# Varying a minibinder against a fungal Roadblock/LAMTOR2 protein

The target is a Roadblock/LAMTOR2 domain-containing protein from Agaricomycetes, and the sequence used here may be just one domain of it. Its binding site spans an exposed beta strand and the largely hydrophobic helix and sheet surfaces beside it.

Target sequence: MTTLASTSSGPSTSTTTPSTDGHATMPAELEQTLSMLSAHRSVLGYILLSRGEQVSIIRHSGVVFEGDQGKKYAAVIRGIVDSVQAGLEEVSGEENEGDSIRFMRIRTKRHELMISPDHRYLLAVLHDPAT

The binder has 77 residues and meets the site with a helix, four strands and several loops.

Starting binder: MSLREILESIMYFIKTGKPWAKYGEEPLFELKDKLSKDISIPLYFFRTDEPGVVGVILELTDKGKKTIYPVDVYLNN

A model of the two together, with the target as the first chain:
């Protein structure tokens, strides 16, 4: 079982129309998965970002990501990911056209920030490795 | 990469506590970048002892205060 429920690899390519997505609701699978993350005792919070022209916070959990501080984290996280990707492209040149960030682990003084970027989204999870 | 795979990767690191890679002594490359007038994030890229993993030292300067953050970057392929 590899993909989320939708038409992951099926014949939907020709019938995949975006006309039904005017409501902008999150898939139930994503909601459930974020709930599982936030239920884990070592997870202090998460932040899910959209990577459009301006970064926006789709969902967050944990006091660390609330309010203005959450907005600052969103901007910094997006910036870090973009800068790392730019550096990877600079170091490798043409040989590395396929190289992209699959996953990042940022070590802070007391915590670890794990970032999983996608073409459209960024999921960042803050956890306490001592727990 | 599907959402499920992303979350499985995150949960793997949380549950196993995978060790951090060892970085080489000299950076391969430095990227100077700024998020804003007051926030700069130079990055220093390193070869590591783990295949498919690049080491990055992130030096965050915010209102004159510098903080160093090691970053293990796992590559696609």
């Amino acid at each position: 079982m590899t993909t989320l429920a939708s038409t992951s690899s099926g014949p939907s390519t020709s019938t995949t129309t975006p006309s039904t997505d005017g409501h902008a609701t999150m898939p139930a699978e994503l909601e459930q998965t974020l709930s599982m993350l936030s239920a884990h005792r070592s997870v202090l919070g998460y932040i899910l970002l959209s990577r459009g022209e301006q970064v926006s916070i789709i969902r967050h959990s944990g006091v660390v990501f609330e309010g203005d501080q959450g907005k600052k984290y969103a901007a910094v996280i997006r910036g870090i990911v973009d800068s790392v990707q730019a550096g990877l492209e600079e170091v490798s040149g043409e040989e590395n056209e396929g190289d992209s960030i699959r996953f990042m682990r940022i070590r802070t003084k007391r915590h670890e920030l794990m970032i999983s970027p996608d073409h459209r989204y960024l999921l960042a999870v803050l956890h306490d490795p001592a727990t | 990469m599907s959402l499920r795979e992303i979350l499985e990767s995150i949960m793997y690191f949380i549950k196993t506590g995978k060790p951090w890679a060892k970085y080489g002594e000299e950076p391969l490359f430095e990227l100077k970048d700024k998020l804003s007038k007051d926030i700069s994030i130079p990055l220093y890229f390193f070869r590591t002892d783990e295949p498919g993993v690049v080491g990055v030292i992130l030096e965050l300067t915010d209102k004159g205060k510098k903080t160093i953050y090691p970053v293990d970057v796992y590559l696609n392929n």

All structures and outcomes here are computed rather than measured, and come from modelling each complex and assessing its interface. Each variant is made from, and compared with, the parent sequence, meaning the best design so far. Mutations carry forward only when a variant ranks better.

1. What does L7F do in the binder's helix? It ranks better and becomes the parent sequence. Leucine rests against target helix residues T33 and L37, and phenylalanine keeps both while also reaching M36. An aromatic ring is a reasonable partner for methionine, although the added contact may not be the reason for the gain.

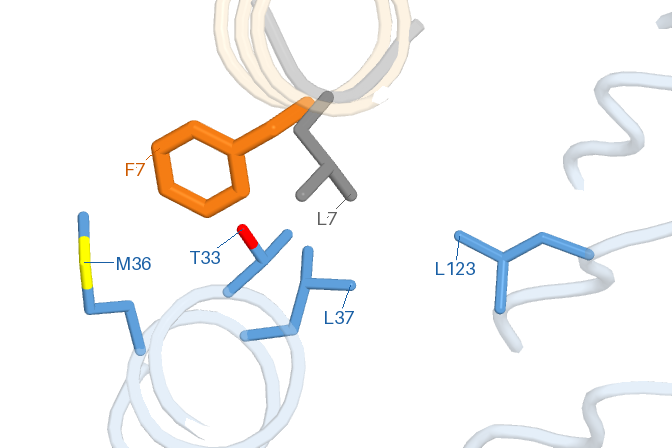
L7F beside target T33, M36, L37 and L123, with the old side chain in gray, the new one in orange and target residues in blue. Each close-up shows one of several predicted models, with close polar atoms joined by dashes; the text counts only contacts that most of the models share.

2. How does Y69R fare in the binder's fourth strand? This variant ranks worse. Arginine still lies against target I106 and T108, but elsewhere binder I41 loses target I80 and binder Y74 loses target R105. A flexible, charged side chain may cover this uncharged patch less well than tyrosine's ring.

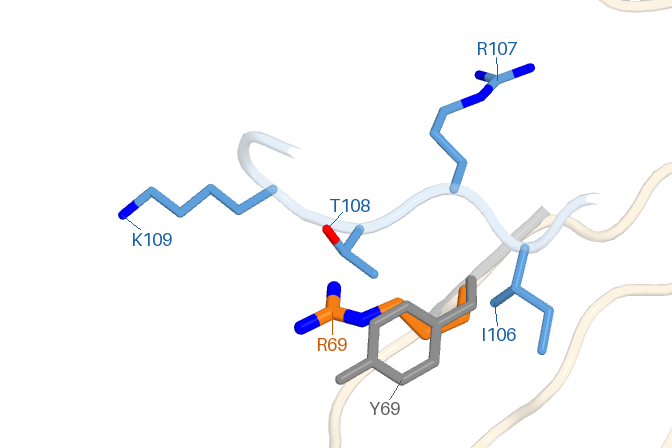
Y69R with target I106, R107, T108 and K109.

3. What happens with M11Y, in the binder's helix? The mutation is predicted to be damaging. Methionine touches target H40, whereas tyrosine finds no lasting partner. Nearby contacts shift too, with binder I10 gaining target S116 and binder F7 losing target M36. The rigid ring probably cannot settle where the flexible methionine does.

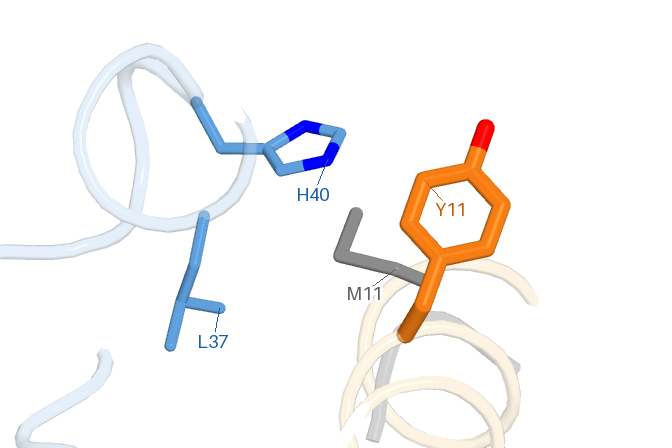
M11Y near target L37 and H40.

4. What comes of F13M/P70D, in the binder's helix and fourth strand? The ranking stays about the same. Methionine keeps phenylalanine's contacts with target F103 and R105. Aspartate preserves the backbone hydrogen bond to target R107 and replaces proline's packing against it with a salt bridge. The charges are complementary, but the pair brings no net benefit.

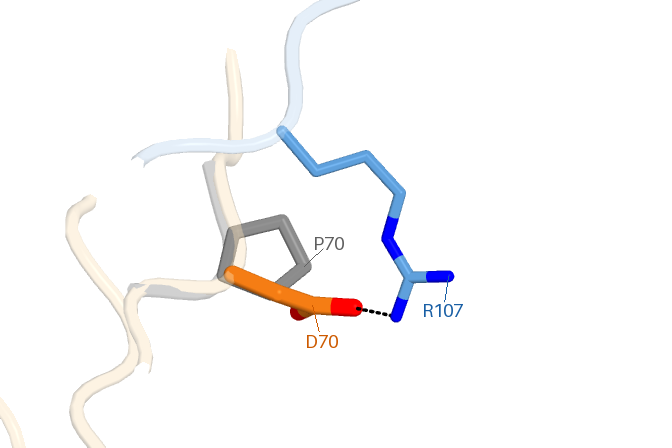
P70D next to target R107.

5. Does V73M, in the fourth strand, change the ranking? Yes, it ranks worse. Methionine retains valine's contacts with target V84, I101 and M104 and adds L88. However, binder F45 and V54 both lose their hold on that same leucine, which suggests that the longer side chain crowds its neighbors out of an already filled space.

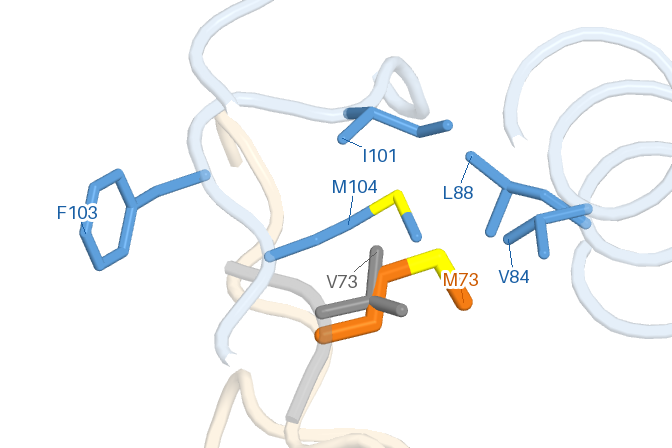
V73M among target V84, L88, I101, F103 and M104.

6. What is the effect of F13V in the helix? It is predicted to be tolerated. Valine still meets target F103 and R105 and also touches M114, while binder Y74 loses its contacts with target R105. Since a much smaller hydrophobic residue serves about as well, the aromatic ring seems unnecessary here.

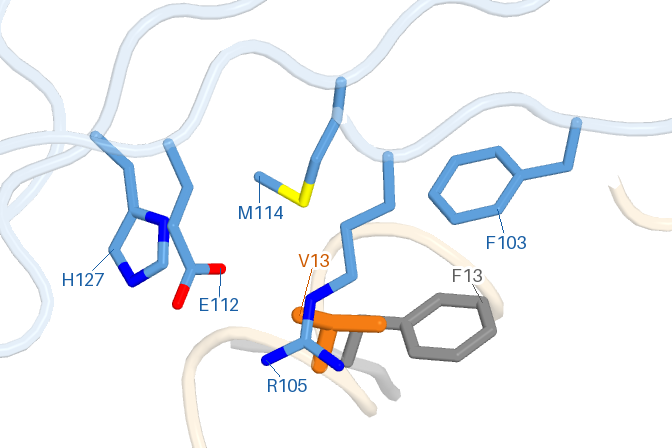
F13V with target F103, R105, E112, M114 and H127.

7. How does L75V, at the end of the fourth strand, compare? It ranks level with the parent sequence. Valine keeps leucine's contact with target L88 and adds D99, although binder V73 loses target M104. The shorter side chain apparently covers enough of this hydrophobic spot.

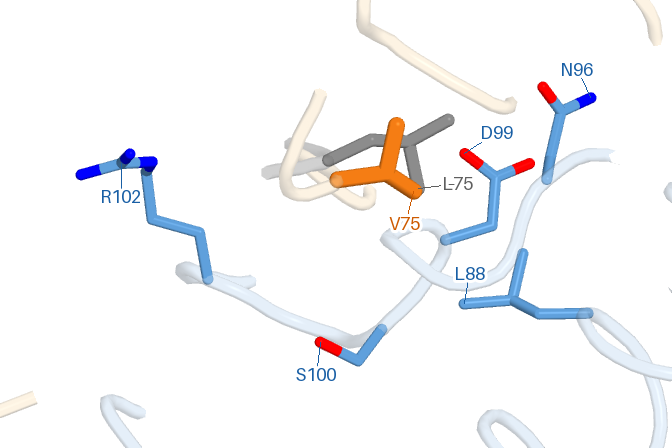
L75V with target L88, N96, D99, S100 and R102.

8. What does Y69I do in the same strand? The variant ranks worse. Tyrosine sits against target I106 and T108, but isoleucine only grazes I106 and R107, and binder L31, L35 and I41 lose contacts along a target helix. Together with the arginine result, this suggests that the position benefits from tyrosine's broad ring, which neither length nor hydrophobicity alone replaces.

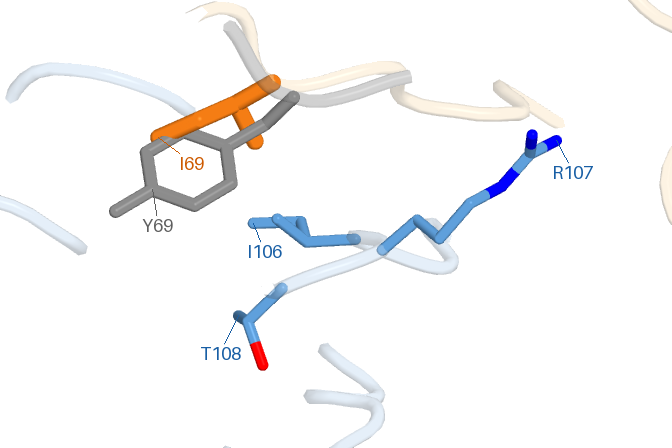
Y69I beside target I106, R107 and T108.

9. Where does F13W/F29K, in the helix and first strand, rank? It comes out about even. Tryptophan keeps target F103 but gives up R105. Lysine holds on to phenylalanine's contacts with target E90 and V91 and forms a salt bridge with the glutamate. The two mutations could each be neutral, or they could offset one another.

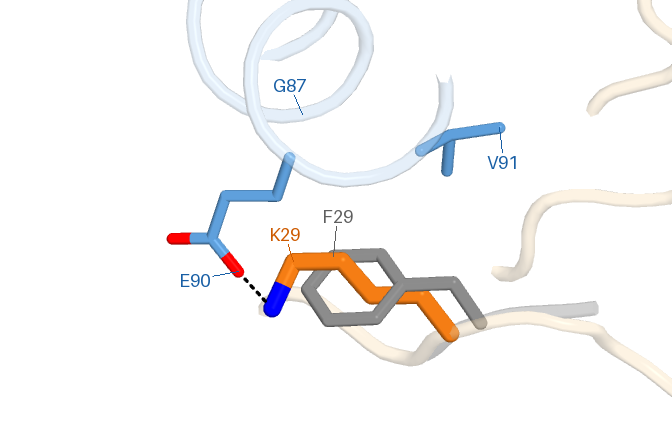
F29K facing target G87, E90 and V91.

10. What follows from V71D, within the fourth strand? It ranks far worse. Valine nestles against target M104 and I106, while the aspartate variant cannot be placed reliably on the target at all. The likely cause is the cost of burying a negative charge against hydrophobic side chains, just where the two proteins pair their strands.

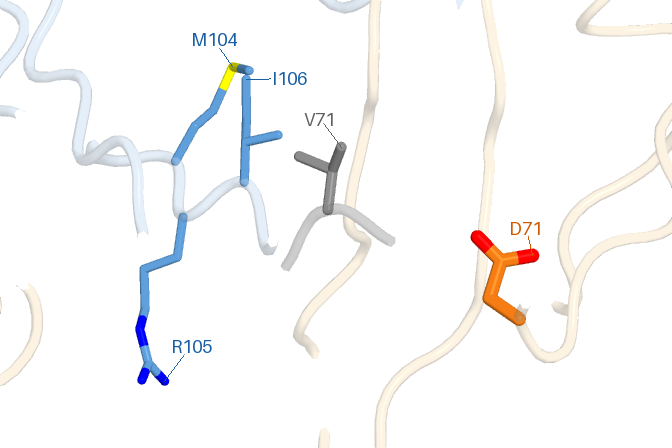
V71D laid onto the parent sequence's pose, with target M104, R105 and I106.

11. How does the first strand take F29L? The mutation is predicted to be tolerated. Leucine touches target E90 and V91 as phenylalanine does, and adds G87. Lysine also reaches this part of the target helix, so several side chains with enough hydrocarbon length appear able to fill the role.

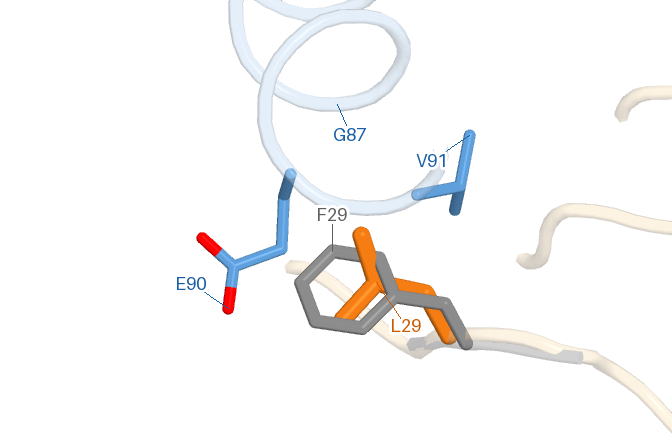
F29L against target G87, E90 and V91.

12. Does D33N, in a binder loop, make a difference? The ranking hardly moves. Asparagine loses aspartate's packing against target S83 but preserves the hydrogen bond. A serine hydroxyl can pair with either an amide or a carboxylate, so the negative charge looks dispensable.

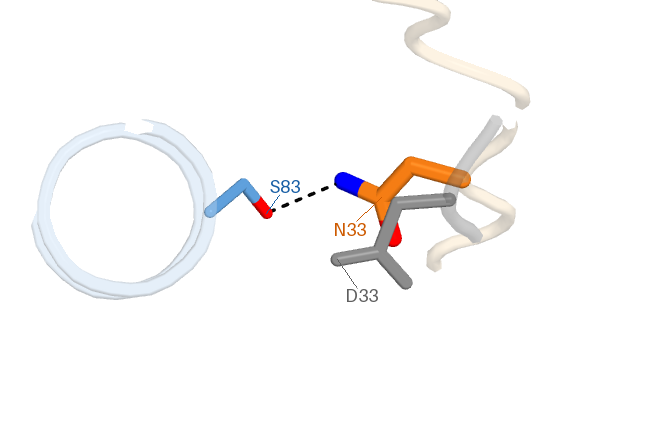
D33N beside target S83.

13. What about the loop mutations W20Q/L35R? Together they rank about the same as the parent sequence. Tryptophan spreads over target R105, I106, R107 and E112, of which glutamine keeps only R107. Arginine leaves leucine's partners, target V76 and G79, and merely brushes A86. Binder D72 gains a salt bridge to target R105, but the contacts do not clearly explain why so much packing can go.

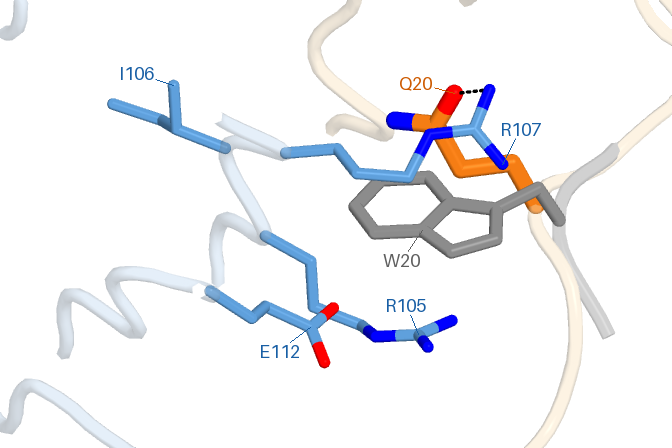
W20Q with target R105, I106, R107 and E112.

14. What is the result of L31R in the first strand? It is predicted to be advantageous and joins L7F in the parent sequence. Leucine lies against target S83 and A86. Arginine keeps A86, donates a hydrogen bond to the S83 backbone and forms a salt bridge with target E90. Its long stem probably stands in for leucine while its charged tip satisfies polar groups on the helix.

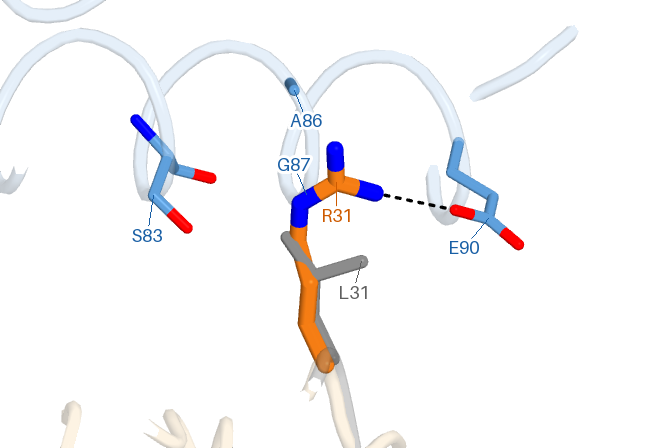
L31R alongside target S83, A86, G87 and E90.

15. How does S9N fare in the binder's helix? It leaves the ranking essentially unchanged. Serine has no consistent contact with the target, and asparagine only skims target R102, F103 and S116. Binder I6 and I10 gain some packing, while binder R31 loses its hydrogen bond to target S83. The extra reach seems to achieve little in this variant.

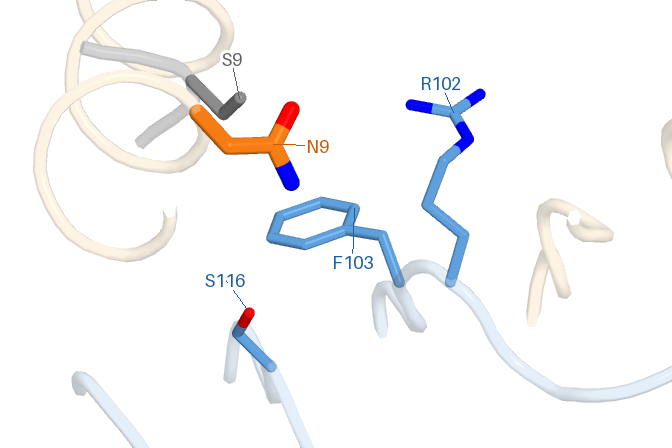
S9N near target R102, F103 and S116.

16. What does L43K/Y69W do in the second and fourth strands? The pair is predicted to be severely damaging. Leucine sits on target S83 and V84, whereas lysine makes no stable contact. Tryptophan retains tyrosine's partners, target I106 and T108, and binder D62 loses a salt bridge to target K72. Trading hydrophobic packing for a charge makes L43K the likelier culprit, but neither mutation is tested alone.

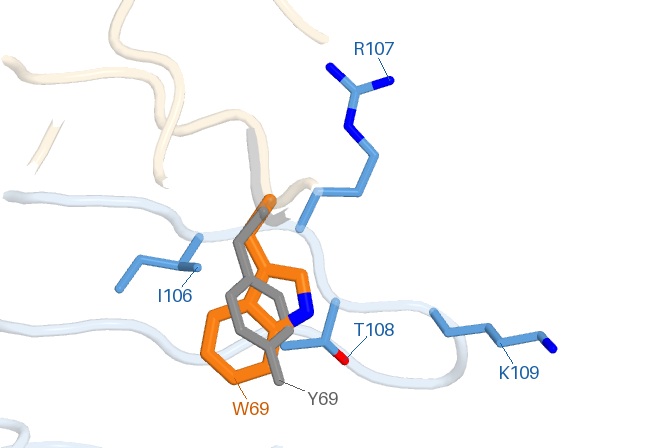
Y69W with target I106, R107, T108 and K109.

17. Where does D72L, in the fourth strand, land? It ranks about the same. Both residues make a backbone hydrogen bond with target R105. Strand pairing uses main-chain atoms, which may explain why such different side chains are interchangeable here.

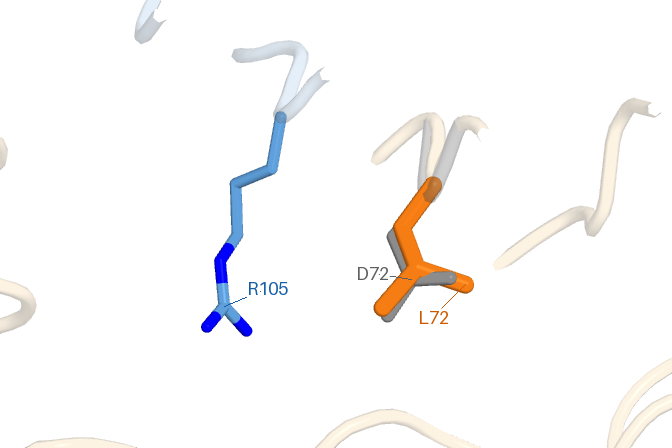
D72L opposite target R105.

18. What happens with F7T in the helix? It is predicted to be tolerated. Threonine keeps target T33 but loses M36 and L37, while binder I6 and I10 pick up target L123 and S116, respectively. Those gains may compensate. Phenylalanine outranks leucine in an earlier parent sequence yet only ties with threonine here, so size alone does not explain this position.

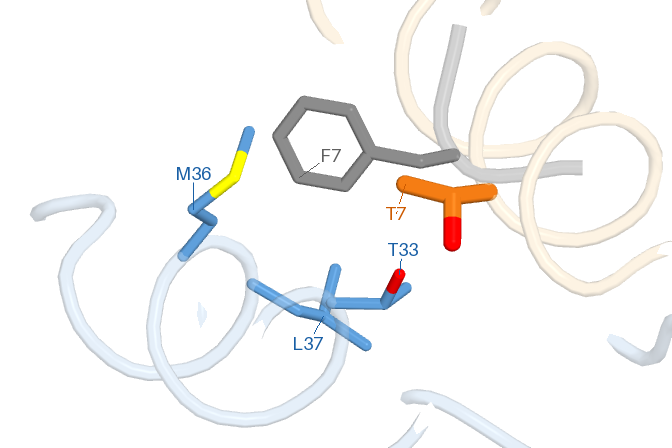
F7T beside target T33, M36 and L37.

19. How does M1Q/S9N, at the binder's N terminus and in its helix, compare? It ranks better, and both mutations are kept. Methionine lightly touches target D118, and glutamine is similarly loose against D118 and H119. Unlike serine, N9 now hydrogen bonds to target S116 and the backbone of R102, and binder I6 gains a backbone hydrogen bond to S116. Because S9N alone makes no difference, M1Q appears to contribute, perhaps by letting the helix settle where asparagine can form these bonds.

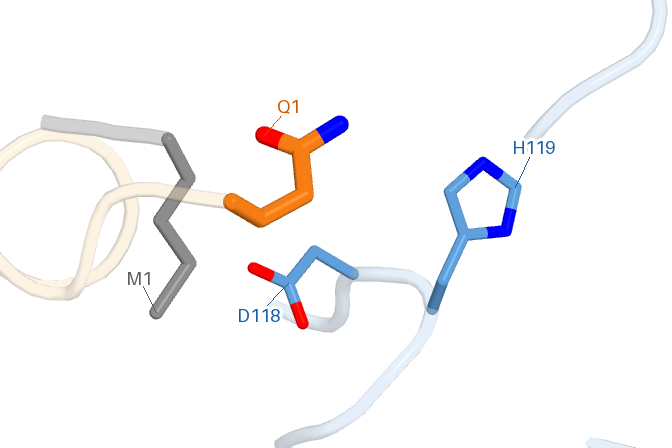
M1Q near target D118 and H119.

The best design overall carries M1Q/L7F/S9N/L31R. It ranks far better than the starting binder, and its interface is predicted with confidence.

Its sequence: QSLREIFENIMYFIKTGKPWAKYGEEPLFERKDKLSKDISIPLYFFRTDEPGVVGVILELTDKGKKTIYPVDVYLNN

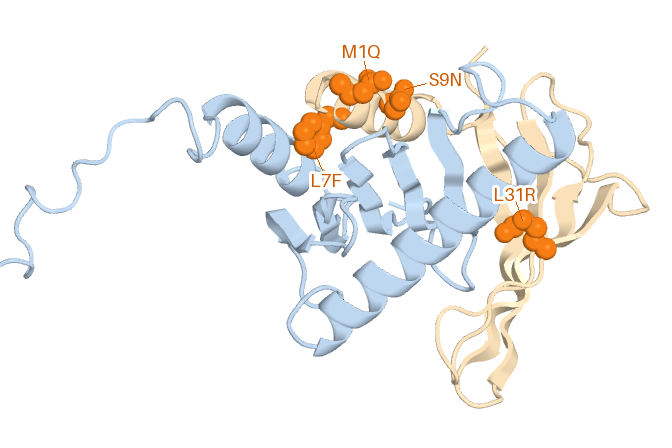
The whole final complex, with the target in pale blue, the binder in pale orange and side chains that differ from the start as orange spheres.

The predictions favor a binder that pairs a strand with the target's exposed strand, here through the backbones of binder P70, D72, Y74 and N76. Along that stretch they prefer tyrosine at 69 and compact hydrophobic side chains at 71 and 73. Binder L43, F45 and L58 add nonpolar cover for the target helix around I80 and V84, while binder I6, I10 and I14 cover the target's sheet.

Around this core, they favor well-placed polar groups: arginine at binder 31 to meet target E90, and asparagine at binder 9, together with glutamine at 1, to reach target S116 and R102. Phenylalanine is preferred to leucine at binder 7, though a large residue is not essential. Binder positions 13, 29, 33, 72 and 75 accept the alternatives tried, and an extra salt bridge does not guarantee a better rank.

The predictions argue most strongly against a charge in the hydrophobic core, as at binder 71 and probably 43. They also disfavor lengthening V73 to methionine, putting tyrosine in place of M11, and exchanging the ring of Y69 for arginine or isoleucine.